# Side-chain requirements of a minibinder against a type III secretion chaperone

The target was a type III secretion system chaperone from an unclassified Verrucomicrobium, possibly a single domain of the protein.

Target sequence: MTAISDDFKYLLAALAEQTGLDELGLDENGACALQFDDRITVYLVELEKEAAIRLVSDLGTPSPDVEGAAFQRCLLEANWVGTGTHGATLSLEPETGNVCLWRQASLAALNPVSFTDLVGQFVDTAEAWTALIQGEALPNTADSVSTLGHPMGIPA

The site centred on a target strand running through Ala33 and Gln35. Around it lay a hydrophobic patch including Leu15, Phe36 and Val119, a sheet face bearing Tyr43 and Arg54, and many acidic residues.

Starting sequence of the 65-residue minibinder: LKRLQKEPKEFGGRRLWVLDMEDVKRDYEEKVRKRLKELGYSDEEVELLIEIARRNGGYRFIYPN

Each step mutated the baseline, the best binder up to that point. All structures and binding changes were predicted by computer, not measured at the bench.

## 1. Trp17Tyr

Trp17, in the binder's second strand, paired its backbone with target Gln35 and hydrogen-bonded to target Asp38. In silico, the Trp17Tyr variant's affinity was on par with the baseline, which was retained. Tyrosine lost the Asp38 bond but preserved the backbone pairing, which apparently sufficed here.

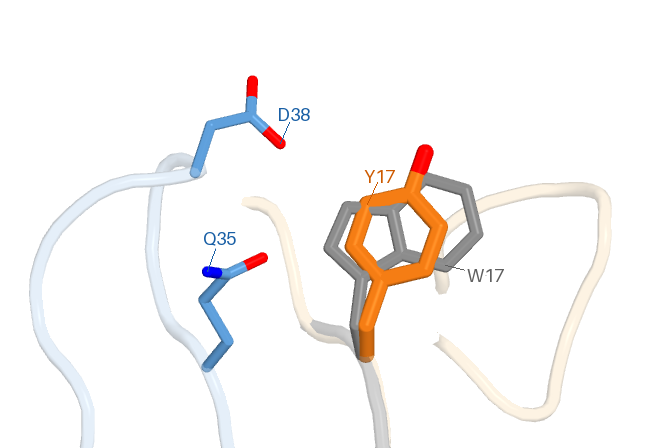
Trp17Tyr beside target Gln35 and Asp38, with the old side chain gray, the new one orange and target residues blue. Dashes in these pictures mark polar contacts in a single prediction; the text follows the consensus of the predictions, so the two can differ.

## 2. Ala53Lys, Arg60Lys and Phe61Ala

Ala53, in the binder's second helix, had no lasting contact. In its C-terminal loop, Arg60 grazed target Arg54, and Phe61 lay against target Tyr43, Val56, Glu93 and Cys100. Following the three mutations, the modelled complex was more stable, and this variant became the baseline.

Lys53 formed a salt bridge with target Glu95, Lys60 made a backbone hydrogen bond to target Arg54 despite their like charges, and Ala61 kept little of the ring's packing. The new polar contacts may have outweighed that loss, although no mutation was tested alone.

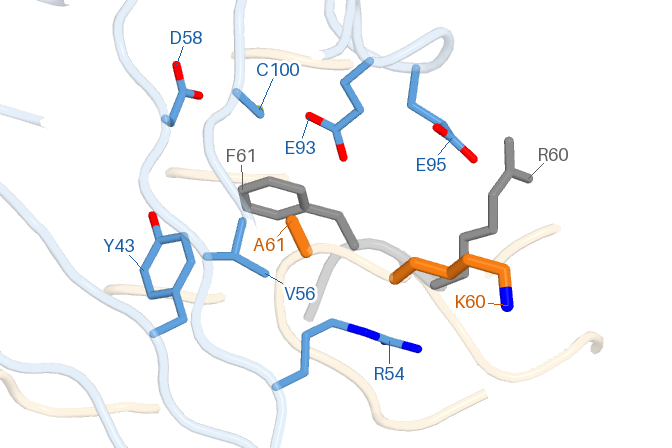
Phe61Ala and Arg60Lys near target Tyr43, Arg54, Val56 and Glu93.

## 3. Met21Phe

Met21, in the binder's first helix, rested on target Asp27, Ala31, Cys32 and Ala33. Given Met21Phe, binding was expected to diminish. Phenylalanine touched the same residues, but binder Lys25 lost its salt bridge to target Glu28, and binder Val32 and Tyr59 left target Glu95. The rigid ring may have displaced the helix.

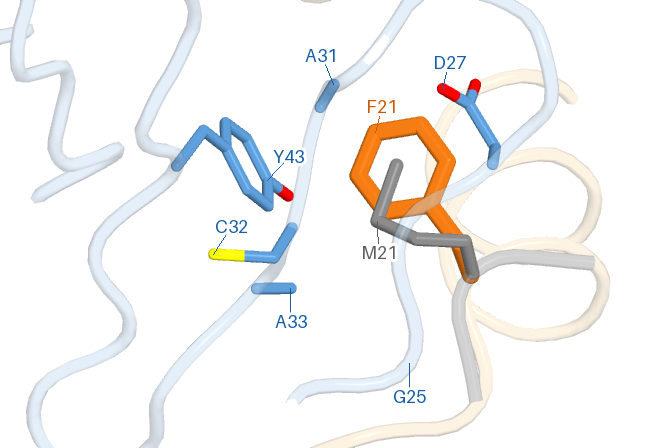
Met21Phe beside target Asp27, Ala31, Cys32 and Ala33.

## 4. Arg3Glu, Phe11Val and Lys60Gly

Arg3, in the binder's N-terminal loop, hydrogen-bonded to target Gln35 and formed a salt bridge with target Asp38. Phe11, in the first strand, covered the hydrophobic patch, while Lys60 bonded to target Arg54. The predicted effect of the three mutations was unfavorable.

Glu3 made no stable contact, Val11 only brushed target Thr116 and Gly120, and Gly60 lacked the Arg54 bond. Lost charge pairing and reduced hydrophobic burial were both plausible causes.

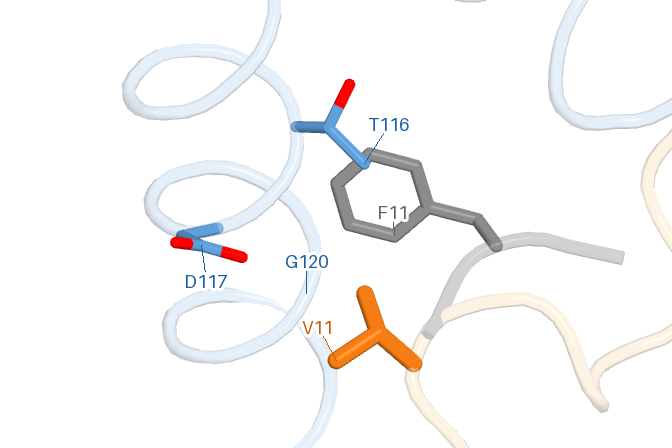
Phe11Val near target Thr116, Asp117 and Gly120, with the old binder superimposed on the new pose.

## 5. Met21Phe, Lys25Glu and Pro64Leu

In the binder's first helix, Met21 lay around target Cys32, and Lys25 formed salt bridges with target Asp27 and Glu28. The loop residue Pro64 touched target Val45. Once all three were mutated, binding was expected to decrease relative to the baseline.

Phe21 kept its partners and Leu64 added target Asn29, but Glu25 disengaged. Binder Lys60 moved from target Arg54 to the vacated acidic pair, suggesting that this patch attracted positive charge.

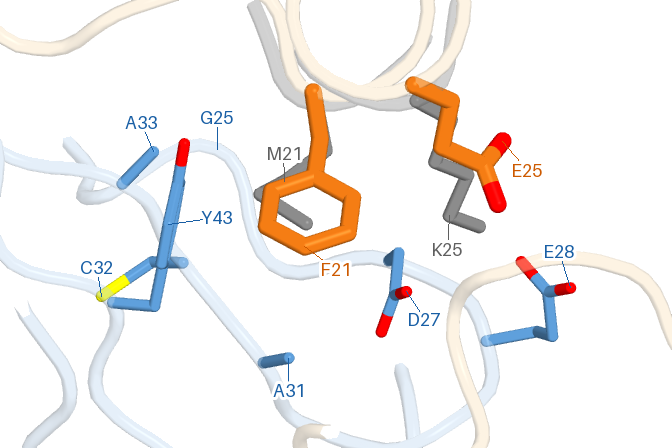
Met21Phe and Lys25Glu near target Asp27, Glu28 and Cys32.

## 6. Leu48Glu

Leu48, in the binder's second helix, had no persistent contact with the target. The Leu48Glu variant's computed affinity improved over the baseline, and the mutation was carried forward. Glu48 made no contact either, although binder Asn65 gained a backbone hydrogen bond to target Arg54. The effect was presumably indirect, as no local contact explained it.

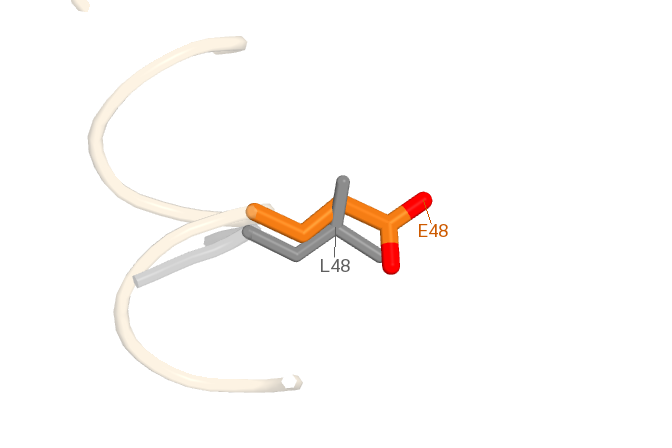
Leu48Glu, with no target residue near enough to be drawn.

## 7. Leu4Arg, Trp17Tyr and Ala61Phe

The binder's loop residue Leu4 had no regular partner, Trp17 bonded to target Gln35 and Asp38, and Ala61 touched target Tyr43. Following these mutations, the complex was predicted to be less stable.

Arg4 remained unengaged and Tyr17 lost the Asp38 bond. Phe61 recovered its original packing, while binder Lys60 lost its bond to target Arg54. The restored packing apparently did not offset the losses.

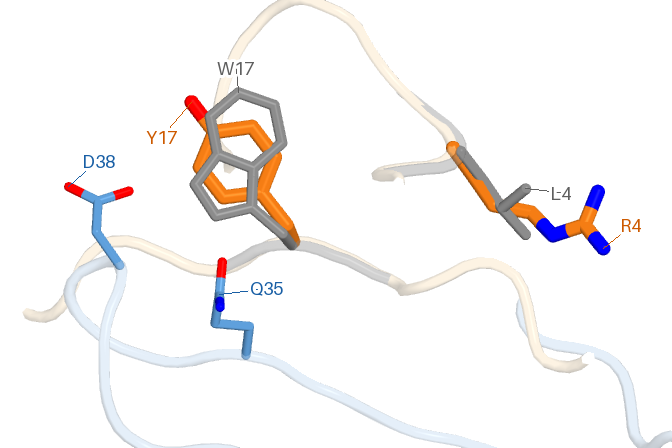
Trp17Tyr and Leu4Arg with target Gln35 and Asp38.

## 8. Arg3Asn, Leu16Ile and Val32His

Binder Arg3 engaged target Gln35 and Asp38, Leu16 in the second strand sat against target Thr19, Leu34 and Phe36, and Val32 in the first helix met target Glu95. Given the three mutations, expected binding was greatly diminished.

Asn3 lost both partners, Ile16 exchanged target Thr19 for Leu21, and His32 still touched Glu95. The missing salt bridge and the altered branching at position 16 may both have contributed.

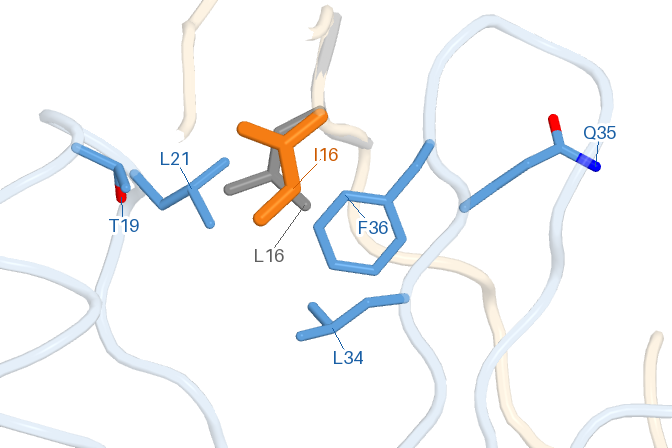
Leu16Ile among target Thr19, Leu21, Leu34 and Phe36.

## 9. Tyr59Asn

Tyr59, in the binder's C-terminal loop, leaned on target Glu95. The computed effect of Tyr59Asn on binding was unfavorable. Asparagine, probably too short to reach, held no contact, and binder Lys25 lost its salt bridge to target Asp27. New contacts from binder Lys53 and Ala61 seemingly did not compensate.

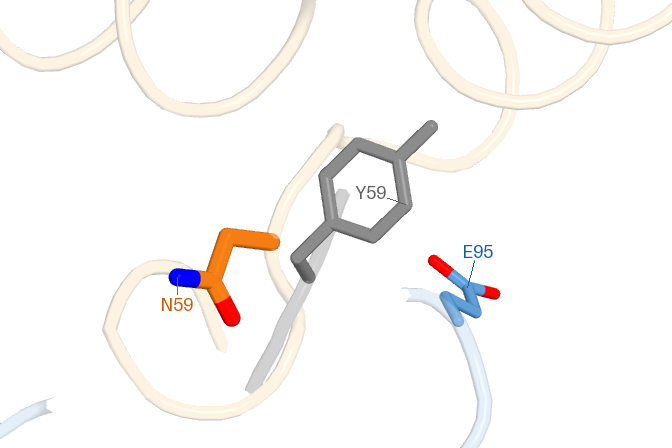
Tyr59Asn beside target Glu95.

## 10. Arg3Tyr, Gln5Arg and Glu22Asn

In the binder's N-terminal loop, Arg3 engaged target Gln35 and Asp38, and Gln5 touched target Leu21. Glu22, in the first helix, lay near the like-charged target Glu28. With all three replaced, binding was expected to fall below the baseline.

Tyr3 kept only the Gln35 bond, Arg5 paired with target Asp22, and Asn22 removed the like-charge contact. Losing the Asp38 salt bridge may have outweighed these apparent gains.

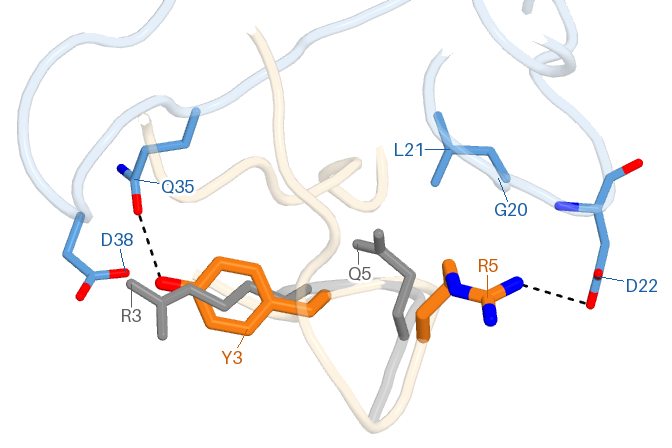
Arg3Tyr and Gln5Arg near target Leu21, Asp22, Gln35 and Asp38.

## 11. Arg14Asn, Val32Tyr and Tyr63Asn

Arg14, in the binder's second strand, formed salt bridges with target Asp37, Asp124 and Glu127 while lying against target Phe36 and Val123. Val32 touched target Glu95, and the loop residue Tyr63 touched target Asn29. In silico, the triple variant's affinity declined sharply.

Asn14 retained only Asp37, and Asn63 left Asn29, although Tyr32 hydrogen-bonded to Glu95. Leaving the acidic cluster without its positive partner was a likely, though not isolated, cause.

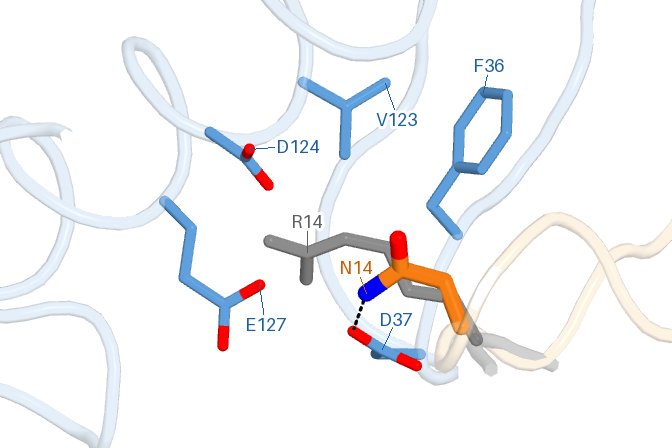
Arg14Asn near target Asp37, Asp124 and Glu127.

## 12. Trp17Tyr

Trp17Tyr was next applied alone to the current baseline, in which binder Trp17 still bonded to target Gln35 and Asp38. Following the mutation, the modelled complex was less stable. The Asp38 bond disappeared as in step 1, but so did the more recently acquired bond between binder Asn65 and target Arg54, which may explain the different outcome.

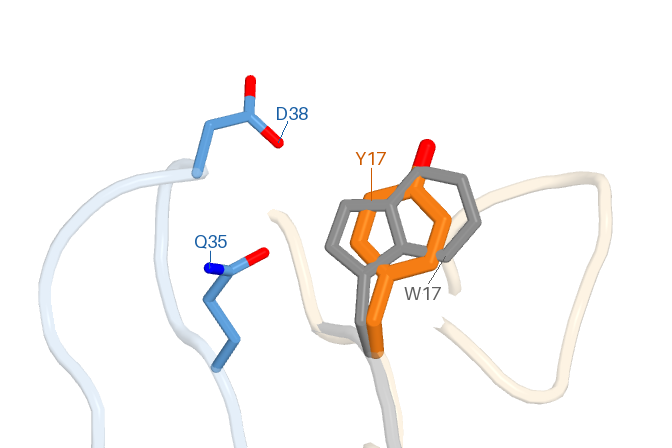
Trp17Tyr beside target Gln35 and Asp38.

## 13. Val24Leu

Val24, in the binder's first helix, sat against target Tyr43. Given Val24Leu, weaker binding was predicted. Leucine only skimmed target Ala33, Thr41 and Tyr43, while binder Tyr59 and Lys60 lost their contacts. The longer side chain probably fitted poorly and shifted its surroundings.

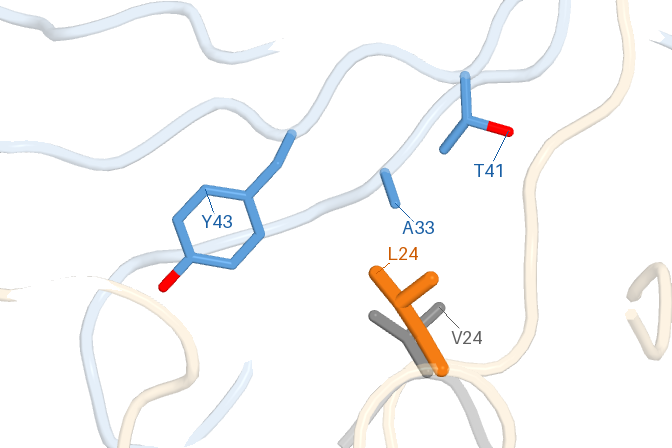
Val24Leu near target Ala33, Thr41 and Tyr43.

## 14. Phe11Leu, Trp17Phe and Ala61Phe

Binder Phe11 spanned the hydrophobic patch, Trp17 bonded to target Gln35 and Asp38, and Ala61 touched target Tyr43. Together, the mutations had an unfavorable predicted effect on binding.

Leu11 no longer reached target Thr116, Val119 or Gly120, and Phe17 could not hydrogen-bond to Asp38. Phe61 packed broadly, again alongside loss of binder Lys60's bond to target Arg54. Any of these changes could have been responsible.

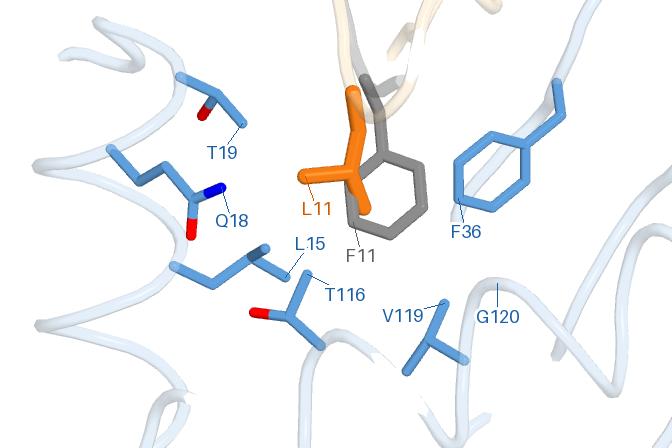
Phe11Leu among target Leu15, Thr19, Phe36 and Val119.

## 15. Arg14Glu, Glu22Val and Pro64Ser

Binder Arg14 paired with target Asp37, Asp124 and Glu127, Glu22 lay near target Glu28, and Pro64 touched target Asn29 and Val45. Once these were mutated, binding was expected to decrease steeply.

Glu14 placed a negative charge among the target's carboxylates, Val22 had no lasting contact, and Ser64 made only glancing ones. Repulsion at position 14 probably contributed, consistent with the need for positive charge suggested by step 11.

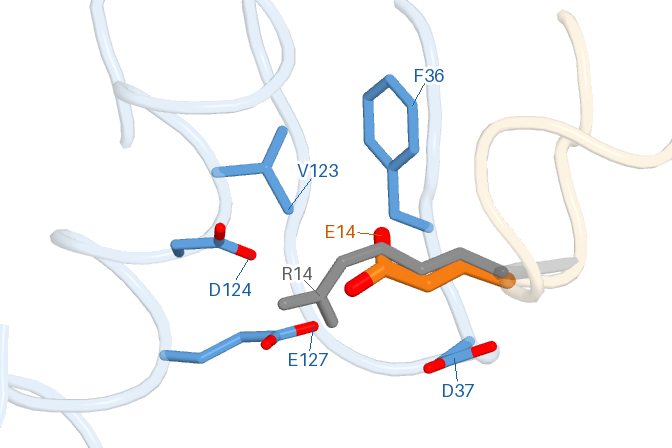
Arg14Glu near target Asp37, Asp124 and Glu127.

## 16. Lys31Arg

Lys31, in the binder's first helix, formed a salt bridge with target Asp58 and touched target Thr96. The Lys31Arg variant's computed affinity declined relative to the baseline. Arginine kept the bridge and hydrogen-bonded to target Tyr43 but left Thr96, and binder Asn65 released target Arg54. Since charge was conserved, shape presumably mattered.

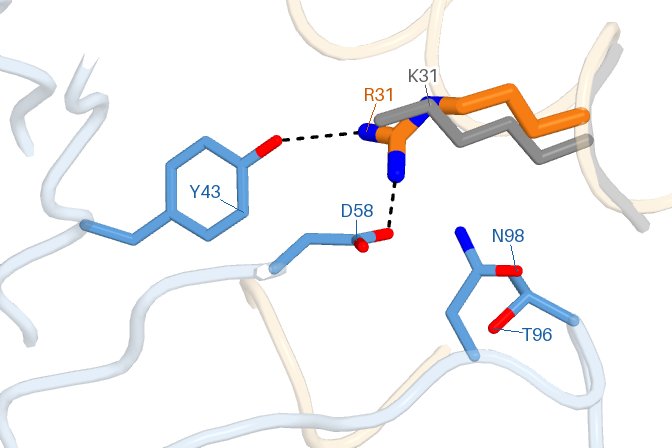
Lys31Arg near target Tyr43, Asp58 and Thr96.

## 17. Lys60Trp, Tyr63Leu and Asn65Gln

In the binder's C-terminal loop, Lys60 and Asn65 made backbone hydrogen bonds to target Arg54, and Tyr63 rested on target Asn29. Following the three mutations, the predicted complex was less stable. Leu63 kept its contact, but Trp60 and Gln65 both disengaged, suggesting that the loop had lost its anchorage on Arg54.

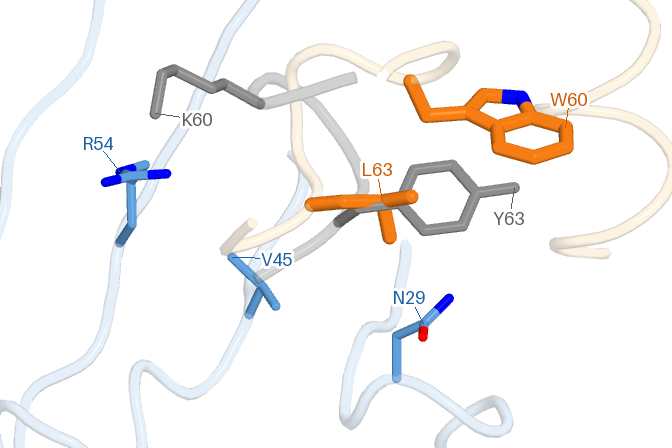
Tyr63Leu and Lys60Trp with target Asn29, Val45 and Arg54.

## The final design and the target's preferences

The best design was that of step 6, which carried Leu48Glu, Ala53Lys, Arg60Lys and Phe61Ala. It was predicted to bind far better than the starting design, through a confidently modelled interface.

Final sequence: LKRLQKEPKEFGGRRLWVLDMEDVKRDYEEKVRKRLKELGYSDEEVEELIEIKRRNGGYKAIYPN

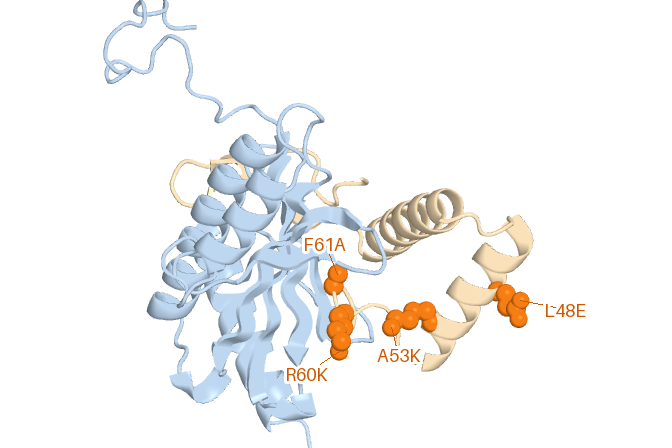
The final complex, with the target pale blue, the binder pale orange and side chains that differ from the start as orange spheres.

The predictions favored a binder strand paired with the backbone of target Ala33, Gln35 and Asp37, supported by closely fitting nonpolar side chains. On the binder, these were a broad aromatic ring at position 11, leucine at 16, a hydrogen-bonding tryptophan at 17, flexible methionine at 21 and compact valine at 24. They also favored positive charge facing the target's acids, supplied by binder Arg3, Arg14, Lys25, Lys31 and Lys53. The preferred binder had glutamate at 48, off the interface, and a C-terminal loop with tyrosine at 59, alanine at 61 and backbone bonds to target Arg54.

The predictions disfavored greater bulk at binder positions 21, 24 and 31, smaller side chains at 11, 17 and 59, and loss of positive charge at 3, 25 and especially 14. The preferences at positions 3, 11, 14, 16, 25, 53 and 61 were the least certain, because they rested on combined mutations.